# An antibody Fv on a bacterial cold-shock domain, mutant by mutant

The starting design is an antibody Fv that sits across the strands and loops of a bacterial cold-shock domain (CSD) protein, using both VH and VL. Every structure here is modeled, and every binding outcome is a prediction rather than a measurement.

Target sequence: MEMREIGIVKWYDSCGGSGYIARKKGEDVYVHQSAVRSGTVGCYLREGVAVEFTLIEDSEGSRAHDVVLIR

Starting design: VH: QVQLVQSGAEVKKPGSSVKVSCKASGGSFSHHTIHWVRQAPGQGLEWMGGILPVSGITDYNQRFKGRVTITADESTSTAYMELSSLRSEDTAVYYCARASGKFYSTWYFPYWGQGTLVTVSS VL: DIVMTQTPLSLSVTPGQPASISCRSSQSLVSSGGLNKLHWYLQKPGQSPQLLIYFASKRASGVPDRFSGSGSGTDFTLKISRVEAEDVGVYYCMQGLDLPLTFGQGTKLEIK

Co-folded model of the target and the binder:
């Protein structure tokens, strides 16, 4: 099931290229910089940015896929 | 096999503070949230708050706003919960619990500490 | 806050007989990913809580298959097909959808 959500990057480790997205409701969602949609030049994850993403959720947890920064 | 071992029982006077430790072993520490749940004698379970150790980011139950501080030390794989301005109704067993998931915490708890009794009396 | 309501609050069961515990939430517990974020714990006398069921219906590691969970949305049920002496304790449901995390009041199971 493909679900698009909007959230805010709550924390980001620029060294490791990963962080967590806070959702309006629910658990934080793991995000890696590699999940940012290709072709978005100069778009890097950092704390405080708004993003739209596909939620992948299963018994092991939640992660973001196909991440787009919202301007 | 994840284990959570808590510090021992404490007797405290009203107005003081208590800090309970929770040492994790047998698994990764940094990317799983650690939560604190208390249980007053004869009562149910009450979630107090949680922390994601790698980030230090915390979430607290508003019922304890201003009185609970949760921290984590990645180097020792230990989480701490400090409750200040203690009252007699804070007498309870305090549990730490670790959420499931490898890199994506989910809010259910397969691992629990043994509990720490905190008694608040004059 | 999402309010979790358990019924009954107390249950006396003859060994070998089934038991059923209901948990209702004030809001739907279905996540955006379609998971029911409802979990069940057993606290045996003198022990810490232990996870029985997660995501409404999945049994935790080591939990006997006589325990089953069902339900969706706001209405959930824990069933024990044949109660054994070791099942004595207090059963709690918990919602894991939204903060603050909240538990039902507990259902005390006793053997007659």
């Amino acid at each position: 099931m493909e679900m698009r959500e909007i959230g805010i990057v709550k924390w980001y480790d620029s060294c490791g290229g990963s962080g967590y997205i806070a959702r309006k409701k629910g658990e934080d969602v793991y995000v890696h910089q590699s999940a940012v949609r290709s072709g978005t030049v100069g778009c890097y994850l950092r704390e405080g940015v708004a993003v739209e993403f596909t939620l992948i959720e299963d018994s092991e947890g939640s992660r973001a896929h196909d991440v787009v920064l919202i301007r | 096999q994840v284990q959570l071992v808590q510090s021992g029982a404490e007797v405290k006077k009203p107005g003081s503070s208590v800090k309970v430790s929770c040492k994790a072993s047998g698994g990764s520490f940094s990317h799983h949230t650690i939560h604190w749940v208390r249980q007053a004698p004869g009562q149910g379970l009450e979630w107090m708050g949680g922390i994601l150790p790698v980030s230090g980011i915390t979430d607290y139950n508003q019922r304890f706003k201003g009185r609970v501080t949760i921290t984590a030390d990645e180097s020792t794989s230990t989480a701490y919960m400090e409750l200040s301005s203690l009252r007699s109704e804070d007498t309870a067993v305090y549990y730490c619990a670790r959420a499931s998931g490898k890199f994506y915490s989910t809010w259910y708890f397969p691992y629990w500490g043994q509990g720490t009794l905190v008694t608040v009396s004059s | 806050d999402i309010v979790m309501t358990q019924t009954p609050l107390s249950l006396s069961v003859t060994p070998g007989q089934p038991a059923s515990i209901s948990c209702r939430s004030s809001q739907s517990l279905v996540s955006s990913g379609g998971l029911n974020k409802l979990h069940w714990y057993l606290q045996k006398p003198g022990q810490s809580p232990q996870l029985l069921i997660y995501f409404a219906s999945k049994r935790a590691s080591g939990v006997p298959d006589r325990f089953s969970g069902s339900g969706s949305g706001t209405d959930f049920t824990l069933k024990i097909s044949r109660v054994e002496a070791e099942d004595v304790g207090v059963y709690y449901c918990m919602q894991g959808l939204d903060l603050p995390l909240t538990f039902g009041q507990g259902t005390k199971l006793e053997i007659k």

Residues are numbered sequentially along each chain. The first two VH loops cover the target's Lys10, Trp11 and Tyr20. CDR-H3 reaches the target loops around Glu27 and Gly61, while VL faces a charged patch that includes the target's Lys25, Glu27 and Glu57. Each mutant is built on the best design so far and compared with it.

## 1. VL Ser31 to His and VL Leu97 to Ser

Which way does predicted affinity move with this pair? Downward. VL Ser31 hydrogen-bonds to target Glu57, while VL Leu97 rests against target Lys25 and shares a backbone hydrogen bond with Gly26. Histidine is bulkier and serine offers less packing surface, but the mutant cannot be placed reliably, so neither can be singled out.

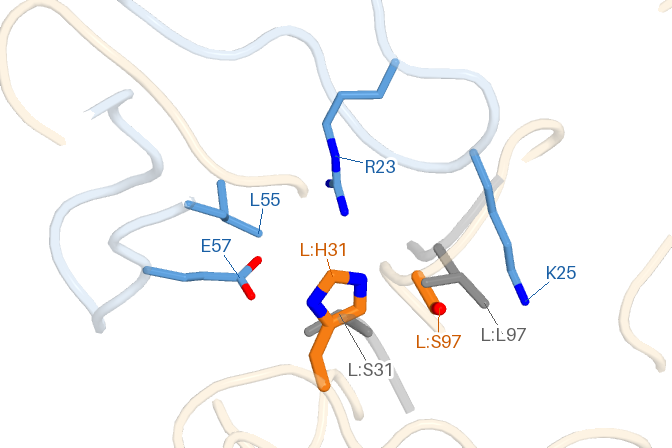
VL Ser31 to His and Leu97 to Ser near target Lys25 and Glu57, with old side chains gray, new ones orange and target residues blue. These views use one predicted model apiece and draw its polar contacts as dashes; some don't hold up in repeat predictions, and the text doesn't count them.

## 2. VH Thr106 to Ser

Does this CDR-H3 substitution weaken predicted binding? No, it looks unaffected. Threonine lies against target Glu27 and Gly61, which serine, a methyl group smaller, only grazes. The salt bridge from VH Asp59 to target Lys10 disappears, as does the hydrogen bond from VL Gln27 to target Lys25. The starting design stays.

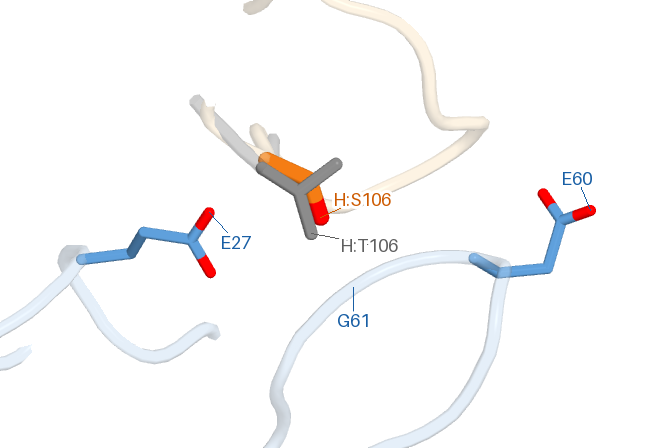
VH Thr106 to Ser beside target Glu27, Glu60 and Gly61.

## 3. VH Tyr104 to Asp and VL Ser32 to Met

Is any binding penalty predicted? Yes, a penalty. VH Tyr104 lies across target Tyr30, Gly61, Ser62 and Arg63, and VL Ser32 hydrogen-bonds to target Glu5 and Arg23. Aspartate brings negative charge toward acidic loops, and methionine lacks serine's hydroxyl. Either might hurt, but the modeled complex is too uncertain to tell.

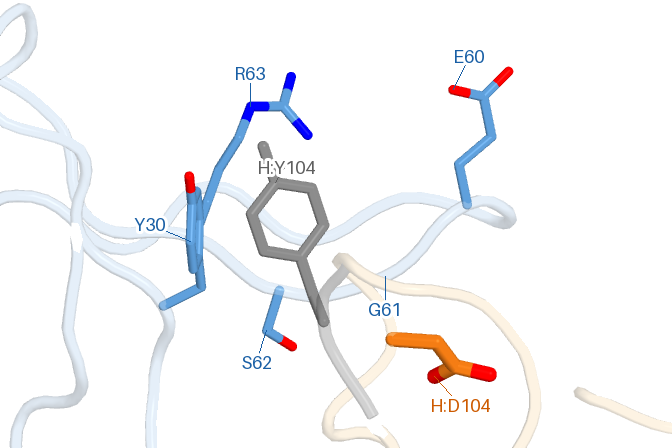
VH Tyr104 to Asp with target Tyr30 and the stretch from Glu60 to Arg63.

## 4. VH Asp59 to Leu

Is this substitution predicted to be beneficial, detrimental or neutral? Detrimental. In CDR-H2, the aspartate forms a salt bridge with target Lys10, which leucine cannot do. Yet mutant 2 loses that bridge at no evident cost. With no dependable placement for this mutant, the cause remains open.

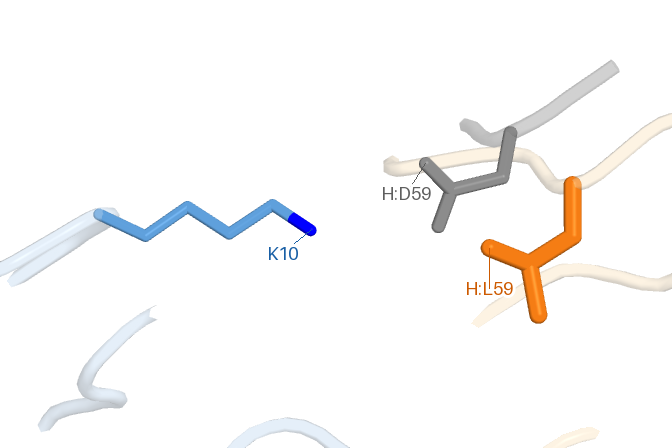
VH Asp59 to Leu opposite target Lys10.

## 5. VH Tyr104 to Gly

Where does predicted affinity go with glycine here? Sharply upward. The ring's packing against target Tyr30 and Gly61 through Arg63 gives way to glancing contacts. Neighboring VH Phe103 now meets target Tyr30, and VL Phe55 reaches target Asp58.

There are losses too: VH Asp59's bridge to target Lys10, VH Phe103's backbone bond to target Tyr20, and VH Thr106's packing on target Glu27. Glycine's small size and backbone freedom probably let CDR-H3 settle into a better overall fit. This becomes the best design so far.

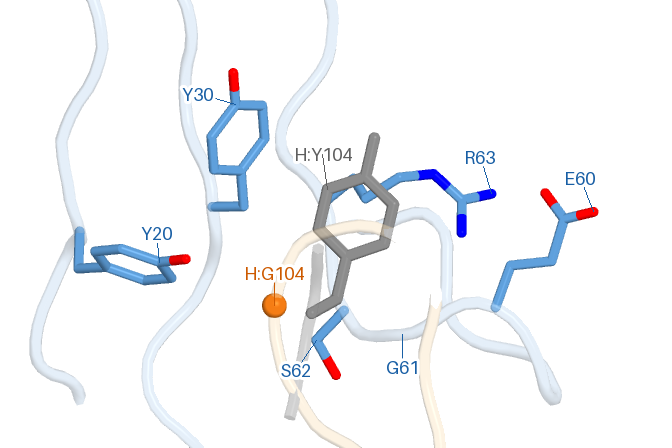
VH Tyr104 to Gly among target Tyr20, Tyr30, Gly61 and Arg63.

## 6. VH Gly104 to Asn

Does asparagine at the same spot weaken predicted binding? Yes, severely. Where glycine hardly meets the target, asparagine presses on Tyr20 and hydrogen-bonds to the backbones of Asp28 and Ser62. VL Leu35 also gains contact with target Asp58. Added contacts do not explain the drop, but a side chain here may crowd or strain the loop. Glycine stays.

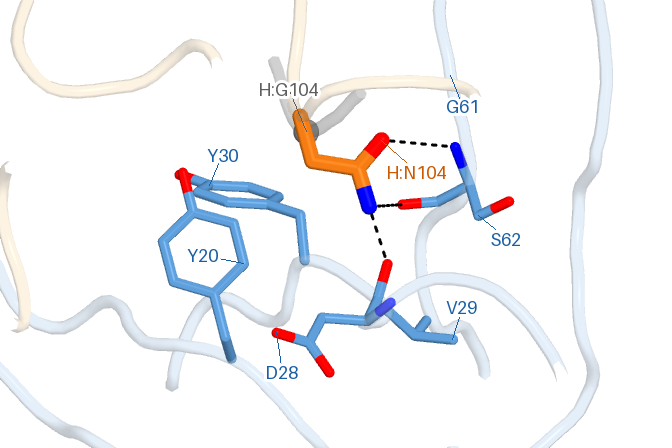
VH Gly104 to Asn with target Tyr20, Asp28 and Ser62.

## 7. VH Ser105 to Thr and VH Thr106 to Ser

Does this swap carry a predicted binding penalty? No, it's a bonus. VH Ser105 only brushes target Glu27 and Ser62, whereas threonine nestles against Tyr20 and Asp28 and hydrogen-bonds to the Asp28 backbone. VH position 106 stays loosely engaged. VH Phe103 gains packing with target Glu60 and Gly61, while VH His31 loses its packing with Tyr20.

Thr105 seems the likelier contributor, since Ser106 alone is neutral in mutant 2, although that loop still has Tyr104. Both substitutions are carried forward.

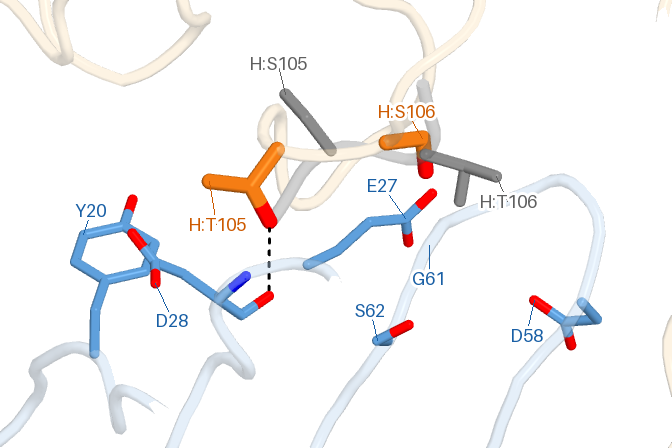
VH Ser105 to Thr and Thr106 to Ser near target Tyr20, Glu27, Asp28 and Gly61.

## 8. VH Ser55 to Ile

Helpful, harmful or neutral for modeled binding? Very harmful. This CDR-H2 serine sits against target Trp11, and isoleucine extends the contact to Lys10 and Tyr20. More hydrophobic surface beside aromatic rings often helps, but the branched side chain may be too bulky for this space. Serine stays.

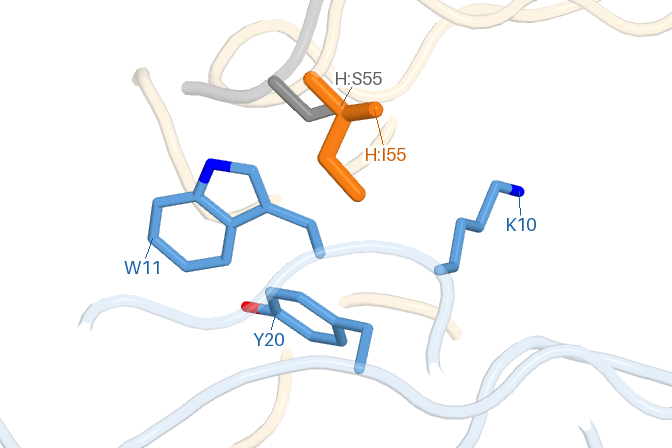
VH Ser55 to Ile beside target Lys10, Trp11 and Tyr20.

## 9. VH Val54 to Ala

In which direction does computed affinity move with alanine? Steeply downward. Both residues touch target Trp11, so the partner is unchanged. Alanine presumably covers less of the broad indole ring than valine's branched side chain does. Valine is retained.

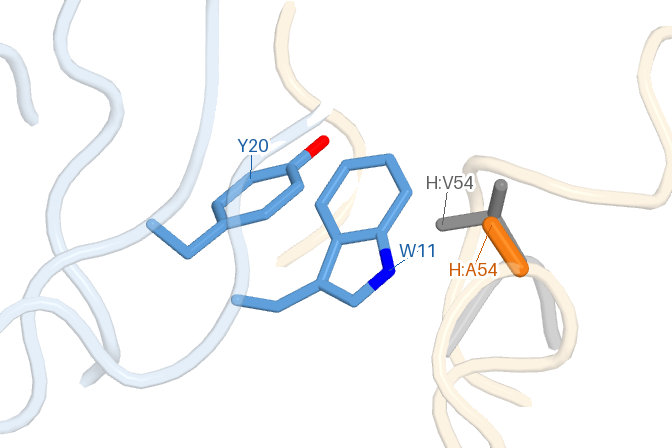
VH Val54 to Ala next to target Trp11 and Tyr20.

## 10. VH His31 to Val

Is this CDR-H1 substitution expected to weaken binding? Yes, greatly. Histidine leans on target Trp11 and hydrogen-bonds to Tyr20. Valine is shorter and has no polar group to offer. That is a plausible cause, though the mutant yields no trustworthy arrangement to check it against.

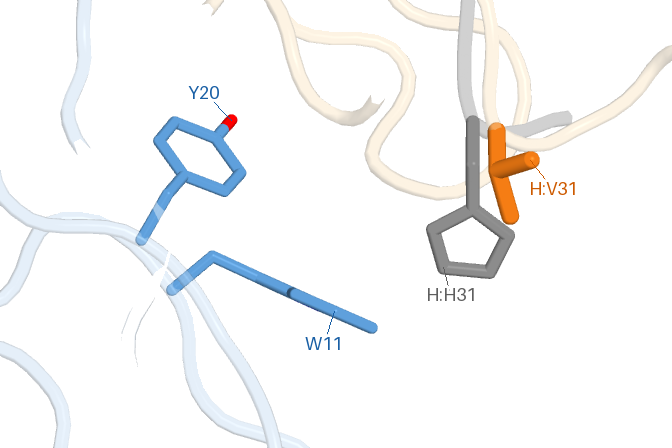
VH His31 to Val facing target Trp11 and Tyr20.

## 11. VH His31 to Arg and VL Asp98 to Glu

Any predicted penalty from this pair? None, and no bonus either. Arginine gives up histidine's hydrogen bond to target Tyr20, but it lies against Trp11 and Tyr20, forms a salt bridge with Asp13 and hydrogen-bonds to Ser18. The longer VL glutamate turns a packing contact with target Lys25 into a salt bridge.

VH Phe103 also trades its backbone bond with target Glu60 for one with Tyr20. The new charge pairs may only repay the cost of shedding water. Neither substitution is kept.

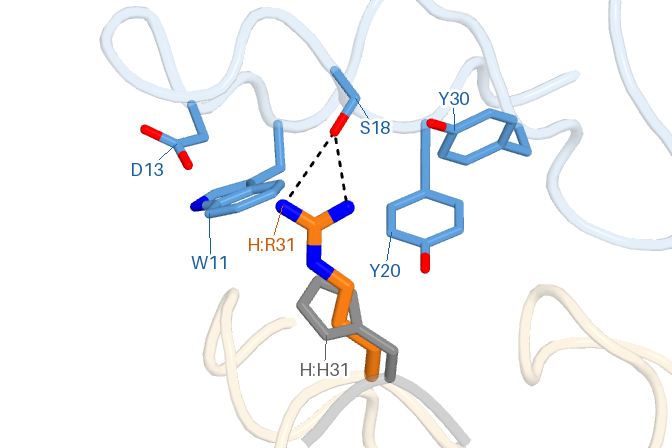
VH His31 to Arg with target Trp11, Asp13, Ser18 and Tyr20.

## 12. VH Ala99 to Pro

Do the predictions make proline beneficial, detrimental or neutral? Beneficial. Neither residue makes lasting contact with the target from this spot at the base of CDR-H3. Further along, VH Lys102 gains a backbone hydrogen bond to target Glu60, while VL Phe55 loses contact with target Ser59. Proline restricts the backbone and may hold the loop in a useful shape. It joins the best design so far.

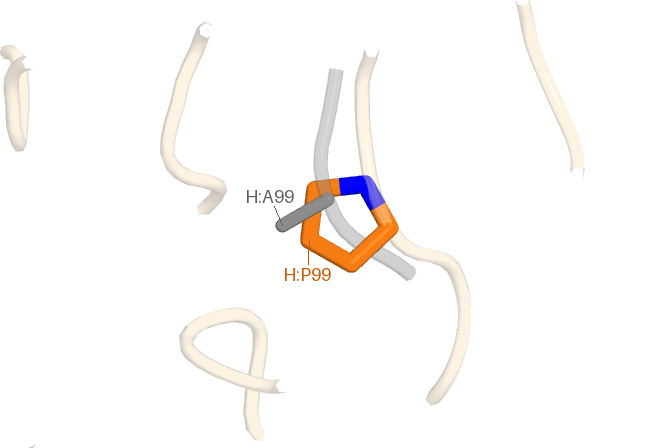
VH Ala99 to Pro, with no target residue close enough to draw.

## 13. VL Gly33 to Glu and VL Phe55 to His

Which way does modeled affinity shift? Downward. VL Gly33 makes a backbone hydrogen bond to target Glu57. Glutamate instead forms a salt bridge with target Arg23 and touches Leu55, but sits near the like charges of Glu5, Glu27 and Glu57. VL Phe55 rests on target Asp58, whereas histidine merely skims Glu57.

Elsewhere, gains such as the returning bridge from VH Asp59 to target Lys10 accompany lost contacts with target Glu57 and Ser59. Both repulsion and lost packing could contribute, and the pair is dropped.

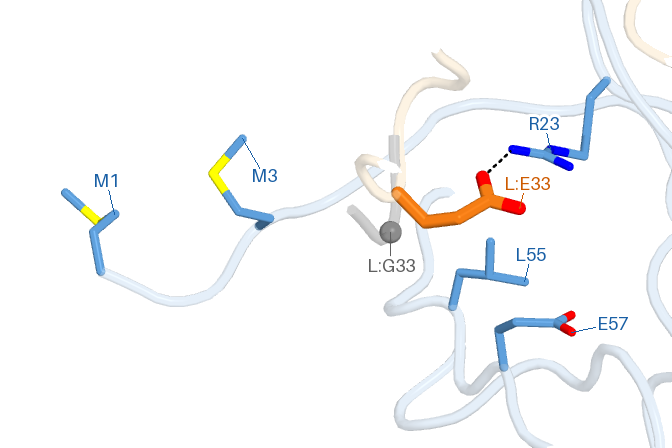
VL Gly33 to Glu near target Arg23, Leu55 and Glu57.

## 14. VH Ile57 to Leu

Does leucine weaken computed binding? No, it looks much the same. Both isomers lie against target Lys10, suggesting that this contact tolerates a change in branching. Isoleucine stays.

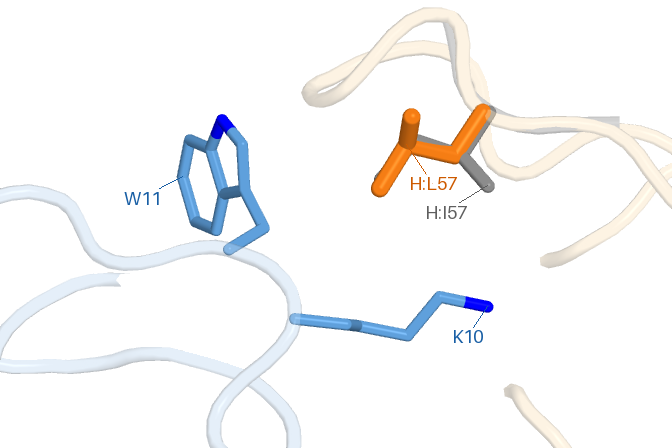
VH Ile57 to Leu alongside target Lys10 and Trp11.

## 15. VL Gly33 to Thr

Is there a predicted binding cost to threonine? None, and no gain. Like glycine, it hydrogen-bonds to target Glu57, and it adds packing against Leu55 and Glu57. There seems to be room for a small, uncharged side chain, but glycine is retained.

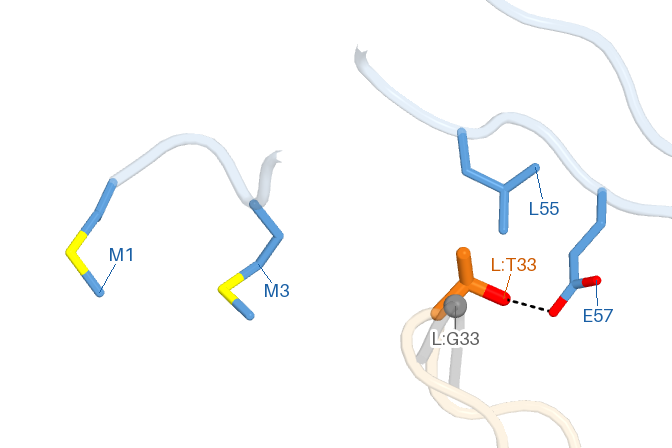
VL Gly33 to Thr beside target Leu55 and Glu57.

## 16. VH His31 to Lys and VH Trp107 to Arg

Beneficial, detrimental or neutral for predicted binding? Neutral. Lysine loses histidine's hydrogen bond to target Tyr20 and makes only faint contact with Ser18 and Tyr20. VH Trp107 covers target Gly26 and Glu27, with a backbone hydrogen bond to the latter. Arginine still lies against Glu27 and bonds to the Gly26 backbone, as VL Leu97 now does again. These changes may offset one another, and neither substitution is carried forward.

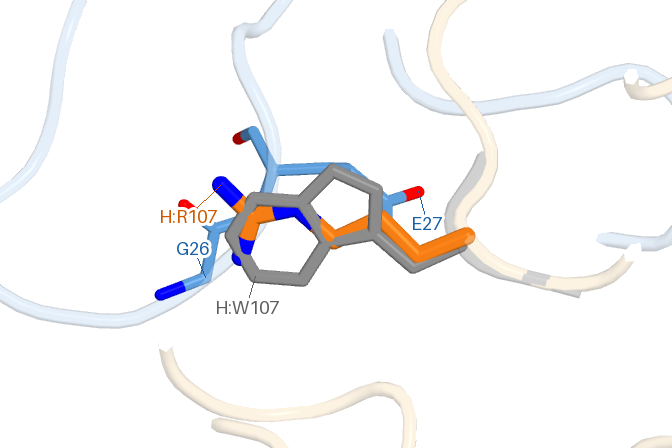
VH Trp107 to Arg over target Gly26 and Glu27.

## What this target wants from a binder

The best design overall is mutant 12, which carries VH Ala99 to Pro, Tyr104 to Gly, Ser105 to Thr and Thr106 to Ser, all in CDR-H3. Its interface is confidently modeled, and its predicted binding is far better than that of the starting design.

Final design: VH: QVQLVQSGAEVKKPGSSVKVSCKASGGSFSHHTIHWVRQAPGQGLEWMGGILPVSGITDYNQRFKGRVTITADESTSTAYMELSSLRSEDTAVYYCARPSGKFGTSWYFPYWGQGTLVTVSS VL: DIVMTQTPLSLSVTPGQPASISCRSSQSLVSSGGLNKLHWYLQKPGQSPQLLIYFASKRASGVPDRFSGSGSGTDFTLKISRVEAEDVGVYYCMQGLDLPLTFGQGTKLEIK

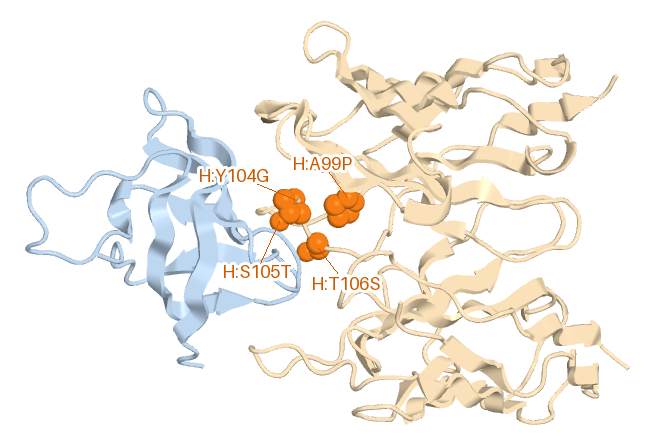
The final complex, with the target pale blue, the binder pale orange and side chains that differ from the start as orange spheres.

The predictions favor a CDR-H3 with proline at VH 99, glycine at 104 and probably threonine at 105, against target Tyr20 and Asp28. In that loop, VH Lys102 and Phe103 hold target Glu60 through backbone bonds, and Phe103 covers Tyr30. Tyrosine and asparagine at VH 104 fare far worse than glycine despite their closer contacts.

Around target Trp11 and Tyr20, they favor carefully sized side chains: valine over alanine at VH 54, and serine over isoleucine at VH 55. VH 31 appears to need a polar residue with some reach. Histidine serves, arginine and lysine are tolerated in paired substitutions, and valine is best avoided. VH 59 prefers aspartate to leucine, even though its salt bridge is dispensable.

On the charged patch, VL Lys37 pairs with target Glu27 and Glu57, VL Ser31 and Ser32 supply hydrogen bonds, and VL Phe55 and Leu97 rest against target Asp58 and Lys25, respectively. The evidence here comes mostly from paired substitutions, but the predictions favor keeping those small polar groups and packing residues, and avoiding extra negative charge beside the target's glutamates.